How can a small protein cover a hydrophobic patch while satisfying the polar groups around it? The target, a dimethylsulfoniopropionate lyase family protein from an unclassified Rhizobium, poses this problem at a site where helices, strands and loops bring aliphatic and aromatic side chains together with charges and amides.

The target sequence is: MPKRIAGKVFEKLIRPGRFALAESSSALSAQMSETFDSALGSLSHSTGILGDLRQNFHALTRNFEWTRSPSGPFASCNFDSGHAHAVLVGPGGIEERSDVRIGMLLMAPFTRFPDHIQYQARSFLALSPMEFSATQEGWKRVSIGELSYCGAGELVALRSVSKPLLCLWCNMERR

The starting design is a two-helix minibinder of 65 residues: MDFIKKWALYREKALKKIKDEGKLTEEEYKELVDGLHQLLTAFGQAVIKEDKDKDKDKDKDKDKD

A model of the two together, with the target as the first chain:
């Protein structure tokens, strides 16, 4: 079902939101900046659009408001300092709108995002190798360019292994 | 008709307005347009590819009916 949610999000994107470029943004820590550069190295084997994306990511991400999530069950010890995420489209995003979200998650190597209930169904596009768990079905290995999905109300976790984790995610924006 | 190109075009126009208002340099504008186009294309291509695979399976099931 991952494509049904992502497909709905991308149908909304036919109409643009309002661009609100931040005059100031939260920067990544030095550690997470190095992590981001390393994650972009995961795209070095990619050709076509994924390889092209590597070249422009720094310019795009200068406008991101990088934030962090609280820790939680089964988070790795390094989670607090070893993750960051940002909204590109949606509330607080570069393209401000209230109907969808598109964002990014960055994690250092050997980092586990805590188990959490995903309030809104979400699709993830891997830009690095990553491991993904939804509905307590165990860990699935996800390759660059592959989509993953969790339904609303499902228990989700993500983790990186030896390489940093970078992914895009999207969901419909509902309360 | 290519919805990915429409997504990029609409955002290119919006960012050009911001540049013309003096809020972006020419270089910043070009970099943002290129980055957004590439990001939306990457995500959109993955979505379209997966939808095509699902539609092909659904068409196969419909042929059984």
């Amino acid at each position: 079902m991952p494509k049904r949610i992502a497909g709905k999000v991308f149908e909304k994107l036919i109409r643009p939101g309002r661009f609100a470029l931040a005059e100031s943004s939260s920067a990544l820590s030095a550690q997470m900046s190095e992590t981001f550069d390393s994650a972009l190295g995961s795209l070095s084997h990619s050709t076509g659009i994924l390889g092209d994306l590597r070249q422009n990511f720094h310019a795009l991400t200068r406008n991101f408001e990088w934030t962090r999530s609280p820790s939680g069950p089964f988070a790795s010890c390094n989670f607090d300092s070893g993750h960051a995420h940002a909204v590109l489209v949606g509330p607080g995003g570069i393209e401000e709108r209230s109907d969808v979200r598109i964002g990014m998650l960055l994690m250092a190597p050997f980092t586990r995002f805590p188990d959490h209930i995903q309030y809104q169904a979400r699709s993830f596009l891997a830009l690095s190798p990553m491991e993904f768990s939804a509905t307590q079905e165990g860990w699935k290995r996800v390759s660059i360019g592959e989509l993953s999905y969790c339904g609303a109300g499902e228990l989700v976790a993500l983790r990186s292994v030896s390489k940093p984790l970078l992914c895009l995610w999207c969901n419909m924006e509902r309360r | 008709m290519d919805f990915i190109k429409k997504w990029a075009l609409y955002r290119e126009k919006a960012l050009k307005k911001i540049k013309d208002e003096g809020k972006l340099t020419e270089e910043e504008y070009k970099e943002l347009v290129d980055g957004l186009h590439q990001l939306l294309t990457a995500f959109g291509q993955a979505v379209i590819k997966e939808d095509k695979d699902k539609d092909k399976d659904k068409d196969k099931d419909k042929d059984k009916d």

All structures and outcomes here come from computation, so each verdict reflects a predicted interface and no measured affinity. Each round mutates the best design so far and is judged against it. Mutations always refer to the binder.

## Round 1: E28K+L32D+F43E

Binder F43 sits among target F10, I102, L125, L147, L168, W169 and C170. Binder L32 meets target L21 and N63, while E28 grazes target R62. The mutations are predicted to diminish binding severely and are dropped. No reliable pose emerges, probably because burying carboxylates among nonpolar groups costs them their hydration, though no single mutation can be blamed.

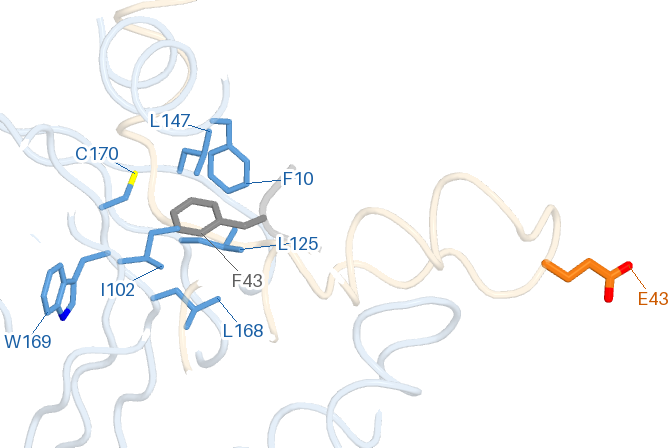
F43E is laid onto the earlier pose near target F10, L125 and W169, with the old side chain gray, the new one orange and target residues blue. Here and below, any dashes link polar atoms that lie close in one sampled model; only those that persist from model to model count as bonds in the text.

## Round 2: D34E+F43L+E50Q

Binder F43 fills that pocket, D34 skims target N56, and E50 rests against target K3 and L147. Predicted binding is about the same, so the starting design stays. Binder L43 reaches target A6, F10, L125, L168 and C170, E34 meets target N56, and Q50 keeps target L147. Leucine apparently preserves enough hydrophobic contact in this setting.

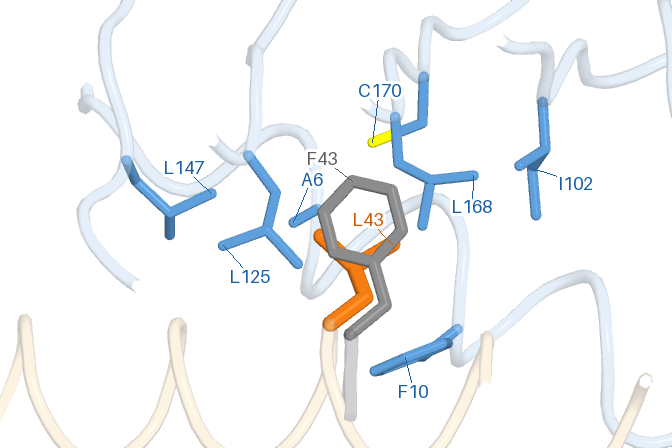
F43L is shown among target A6, F10, L125, L168 and C170.

## Round 3: L36T+L39D

Binder L36 lies against target F19 and L60, and L39 against target F57, L60, L88 and L168. The pair is expected to hurt badly and is discarded. The binder can no longer be placed with confidence, plausibly because shorter, polar side chains, one of them charged, suit this oily surface poorly.

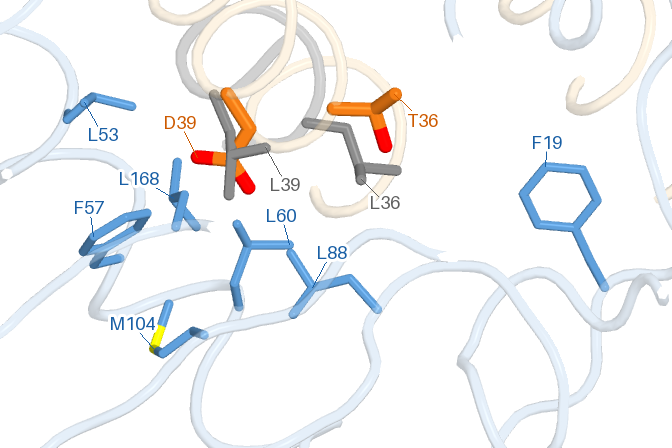
L36T+L39D is shown with target F19, F57, L60, L88 and L168.

## Round 4: L15F+E50A+D51L

Binder L15 touches target F19, E50 touches target K3 and L147, and D51 also meets target K3. Expected affinity holds level, and the set is not kept. Binder F15 adds target I94, while A50 and L51 contact only target K3. The gain may be offset by losses, including binder L36's contact with target L60.

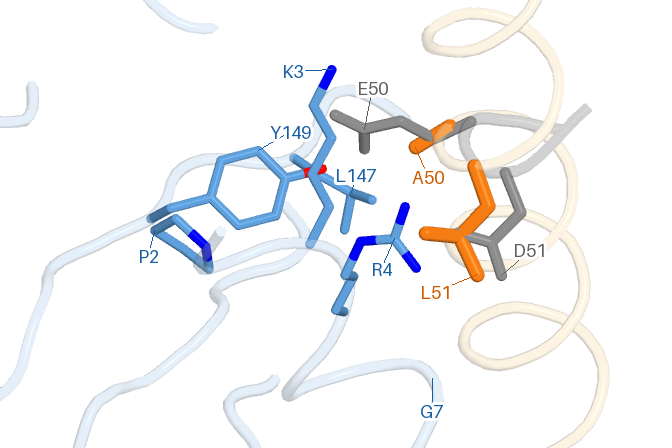
E50A+D51L appears beside target K3, R4, L147 and Y149.

## Round 5: D53K+D55L

Binder D53 only brushes target K3, and D55 has no lasting partner. The mutations are expected to neither help nor hurt and are left behind. Neither new side chain engages the target steadily, which likely explains why even a charge reversal is tolerated.

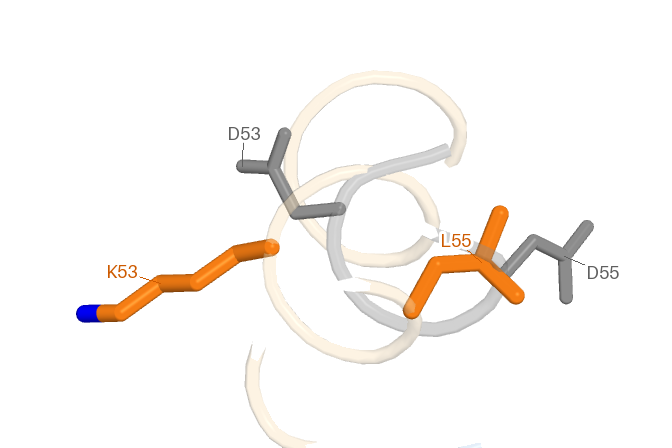
D53K+D55L is shown with no target residue near enough to draw.

## Round 6: Y10F+K52R

Binder Y10 leans on target I14 and P16, whereas K52 makes no stable contact. Predicted binding hardly moves, and the starting design remains. The new phenylalanine keeps both partners and the arginine finds none, suggesting that the tyrosine hydroxyl contributes little here.

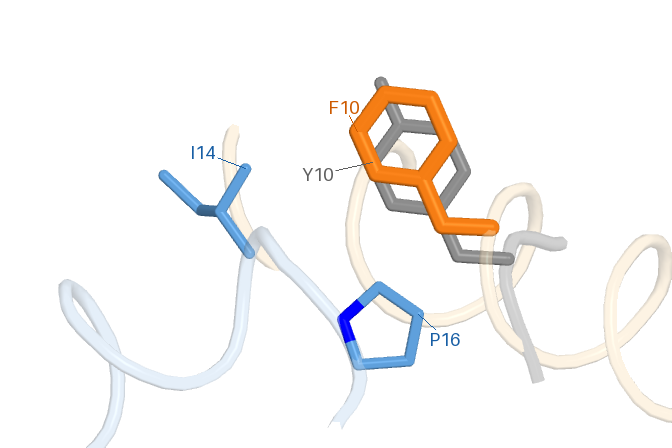
Y10F is shown against target I14 and P16.

## Round 7: W7M+D34K

Binder W7 contacts target F10, L13 and I14 and hydrogen-bonds to the backbone of target F10. Binder D34 scarcely reaches target N56. This pair is predicted to boost binding and becomes the best design so far. Binder M7 keeps the nonpolar contacts without the hydrogen bond, and K34 settles against target N56. Flexible methionine may fit more easily, or lysine may suit the vicinity of acidic target D52.

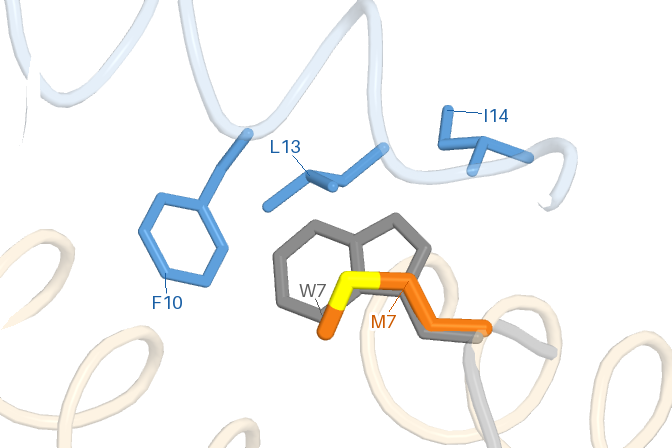
W7M is shown beside target F10, L13 and I14.

## Round 8: A14M+L15A+E50H

Binder A14 and L15 both touch target F19, while E50 meets target L147 and forms a salt bridge with target K3. The combination is expected to reduce affinity and is dropped. Binder M14 adds target P16, but A15 loses steady contact and H50 retains only target L147. Since position 50 tolerates glutamine and alanine in earlier rounds, trimming L15 is a plausible cause, although the lost salt bridge may also count.

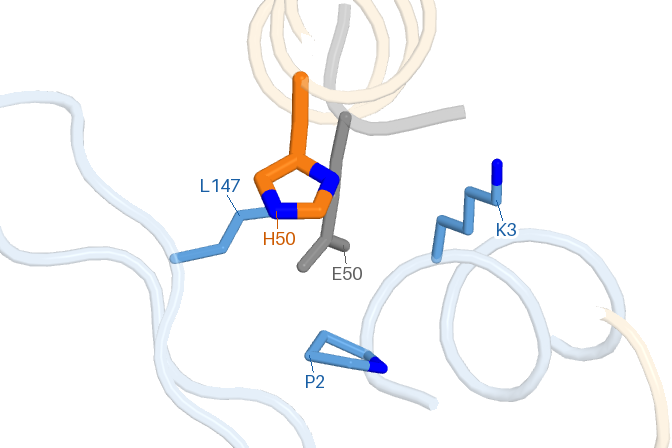
E50H is shown near target P2, K3 and L147.

## Round 9: L15F+Q38R

Binder L15 contacts target F19, and Q38 lies along target I49, D52 and N56, hydrogen-bonding to the last. Together the mutations are predicted to diminish binding, so neither is kept. Binder F15 adds target I94, and R38 adds hydrogen bonds to target Q55 and the backbone of target D52. These gains do not explain the result, though binder E31 does lose its salt bridge with target R62.

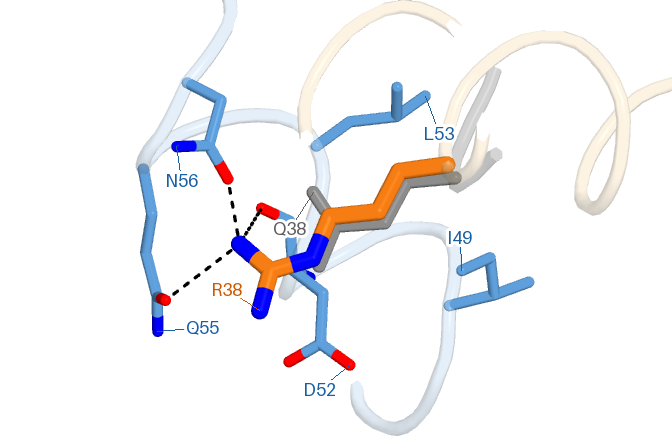
Q38R appears among target I49, D52, Q55 and N56.

## Round 10: E28N+L36M+L39E

Binder L36 and L39 together cover target F19, F57, L60, L88 and L168, while E28 grazes target R62. The mutations are expected to reduce affinity sharply and are discarded. In an altered pose, binder E39 lies by target L53 and the like-charged D52, M36 spreads across partners including target F57, F64 and I94, and N28 has no steady contact. As in round 3, the hydrophobic surface seems to reject an acid at position 39.

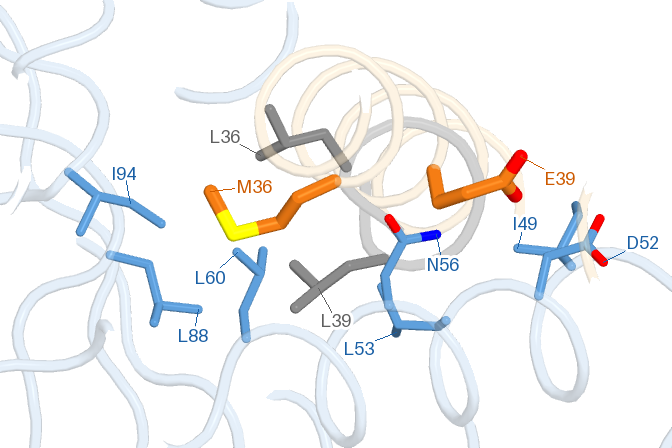
L36M+L39E is shown with target D52, L53, N56, L60 and L88.

## Round 11: R11I+G44Y+D51L

Binder R11 touches target L13, P16 and F19, hydrogen-bonds to that leucine's backbone, and pairs with target E95 close to the positive target R97. Binder G44 and D51 just reach target F10 and R4, respectively. The trio is expected to help and is carried forward. Binder Y44 now rests on target F10, while I11 and L51 make only glancing contacts. Added aromatic packing or relief of charge repulsion may outweigh the lost polar bonds.

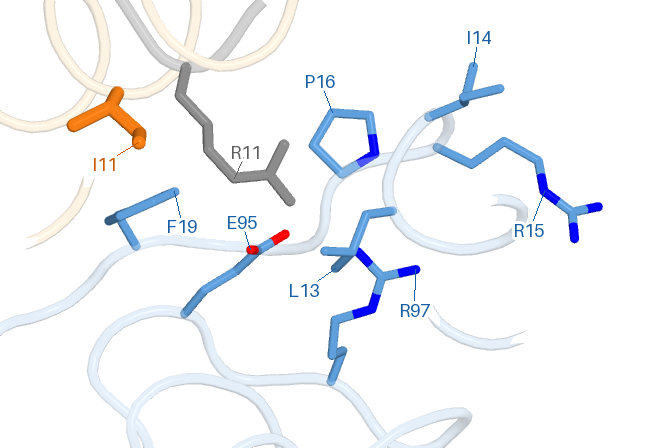
R11I is shown near target L13, P16, F19, E95 and R97.

## Round 12: Y10N+L24V+K62N

Binder Y10 now contacts target P16 and F19 and hydrogen-bonds to the backbone of target G17. Binder L24 meets target L21, and K62 brushes target M1 and R4. No clear change in affinity is predicted, and the set is dropped. Binder N10 keeps target P16 and bonds to the backbone of target I14, while V24 loosens and N62 disengages. One backbone bond may substitute for another.

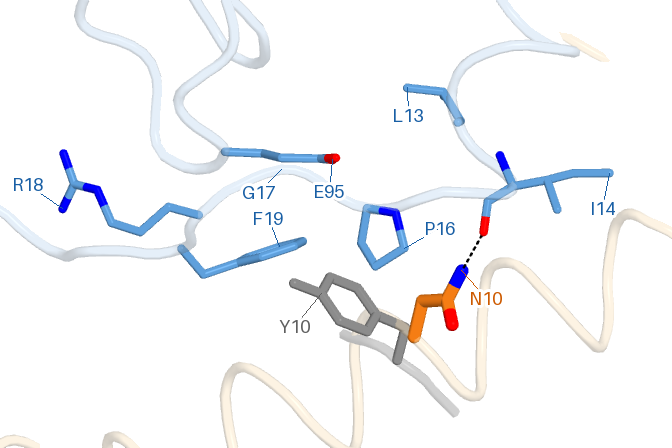
Y10N appears alongside target I14, P16, G17 and F19.

## Round 13: F3V+E50D

Binder F3 covers target F10, L13 and I14. Binder E50 has a salt bridge to target K3, a hydrogen bond to target Y149 and contact with target L147. Predicted binding is essentially unchanged, so the best design so far stands. Binder V3 keeps only target I14, but D50 preserves every partner. The shorter acid apparently suffices, and the ring at position 3 seems dispensable.

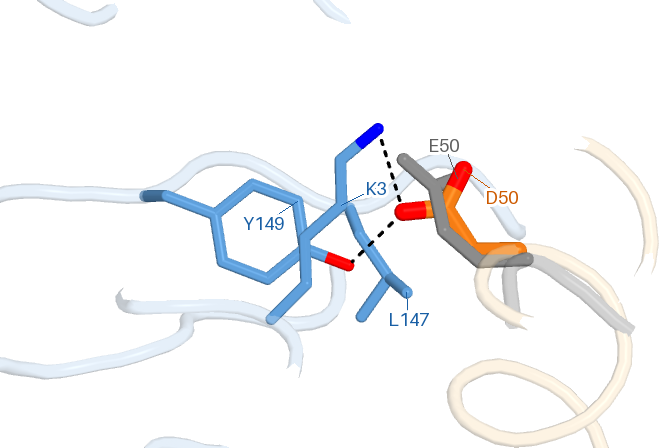
E50D is shown with target K3, L147 and Y149.

## Round 14: Y10F+E31D+F43L

Binder Y10 engages target P16, G17 and F19, and F43 occupies its pocket. Binder E31 touches target N56 and A59, bonding to the latter's backbone. These mutations are expected to hurt greatly and are rejected. Binder F10 keeps only target P16, D31 nearly loses contact, and L43 gives up target L147, L168 and W169. Y10F and F43L are each tolerated earlier, so the cause may be E31D, the changed background, or losing backbone bonds and pocket contacts at once.

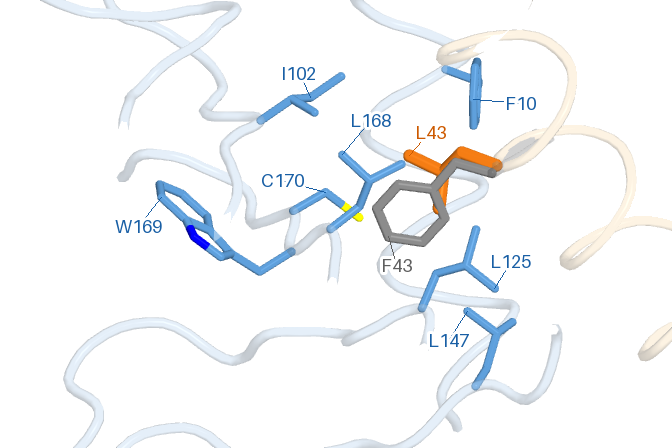
F43L is shown among target F10, I102, L125, L147, L168 and W169.

## Round 15: Y10A+A14G+L15F

Binder Y10, A14 and L15 all meet target F19, with the tyrosine also engaging target P16 and G17. The set is expected to enhance affinity and gives the new best design so far. Binder A10 touches target I14 and P16, G14 only skims target F19, and F15 spans target F19 and I94. L15F accompanies no gain in rounds 4 and 9, so its ring may need smaller neighbors, or those neighbors may supply the benefit themselves.

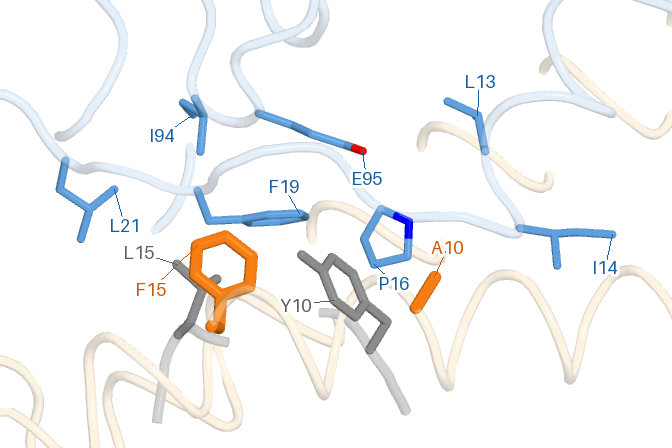
Y10A+L15F appears with target I14, P16, F19 and I94.

## Round 16: Q38R+L39I

Binder Q38 touches target I49 and hydrogen-bonds to target N56, while L39 contacts target L53, F57, L88 and L168. The pair is predicted to boost binding and is kept. Binder R38 forms a salt bridge with target D52, I39 meets target N56, F57 and L168, and L40 gains target V89. The salt bridge, absent in round 9, may explain the difference, as may repacking around the branched isoleucine.

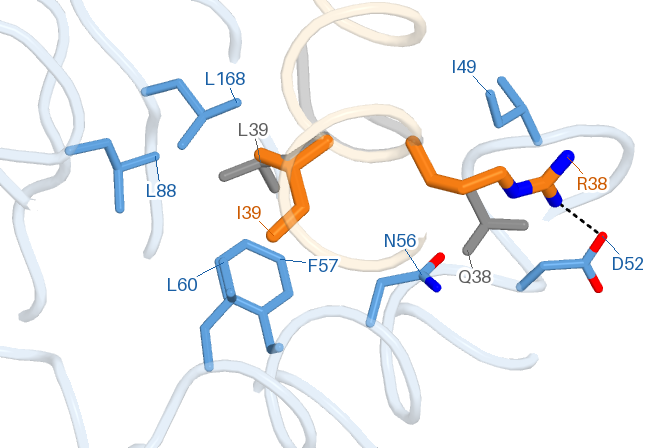
Q38R+L39I is shown with target I49, D52, N56, F57 and L168.

## What the site favors

The best design overall comes from round 16 and carries W7M+Y10A+R11I+A14G+L15F+D34K+Q38R+L39I+G44Y+D51L. Its interface is modelled with confidence, and it is predicted to bind far better than the start.

Its sequence is: MDFIKKMALAIEKGFKKIKDEGKLTEEEYKELVKGLHRILTAFYQAVIKELKDKDKDKDKDKDKD

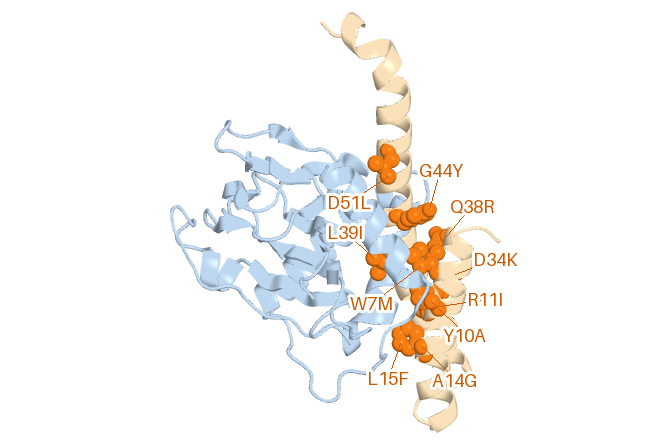
The final complex shows the target in pale blue and the binder in pale orange, with side chains that differ from the start as orange spheres.

The predictions favor a hydrophobic face on the binder's second helix: leucine at 36 against target L60, leucine or isoleucine at 39 against target F57 and L168, and phenylalanine at 43 in the pocket containing target L125 and W169. Leucine at 43 is tolerated in only one of two settings. Tyrosine at 44, part of a favored combination, extends this face over target F10.

On the binder's first helix, the favored combinations offer nonpolar side chains to target L13, I14, P16 and F19, with methionine at 7, isoleucine at 11, and small residues at 10 and 14 beside phenylalanine at 15. Charges fit at the rim, where binder R38 pairs with target D52 and binder E50 with target K3, although the arginine depends on context and the glutamate is sometimes replaceable. Binder positions 52, 53 and 55 appear to matter little.

Above all, the predictions argue against acids on the hydrophobic face: every combination placing one at binder position 32, 39 or 43 is expected to reduce affinity severely.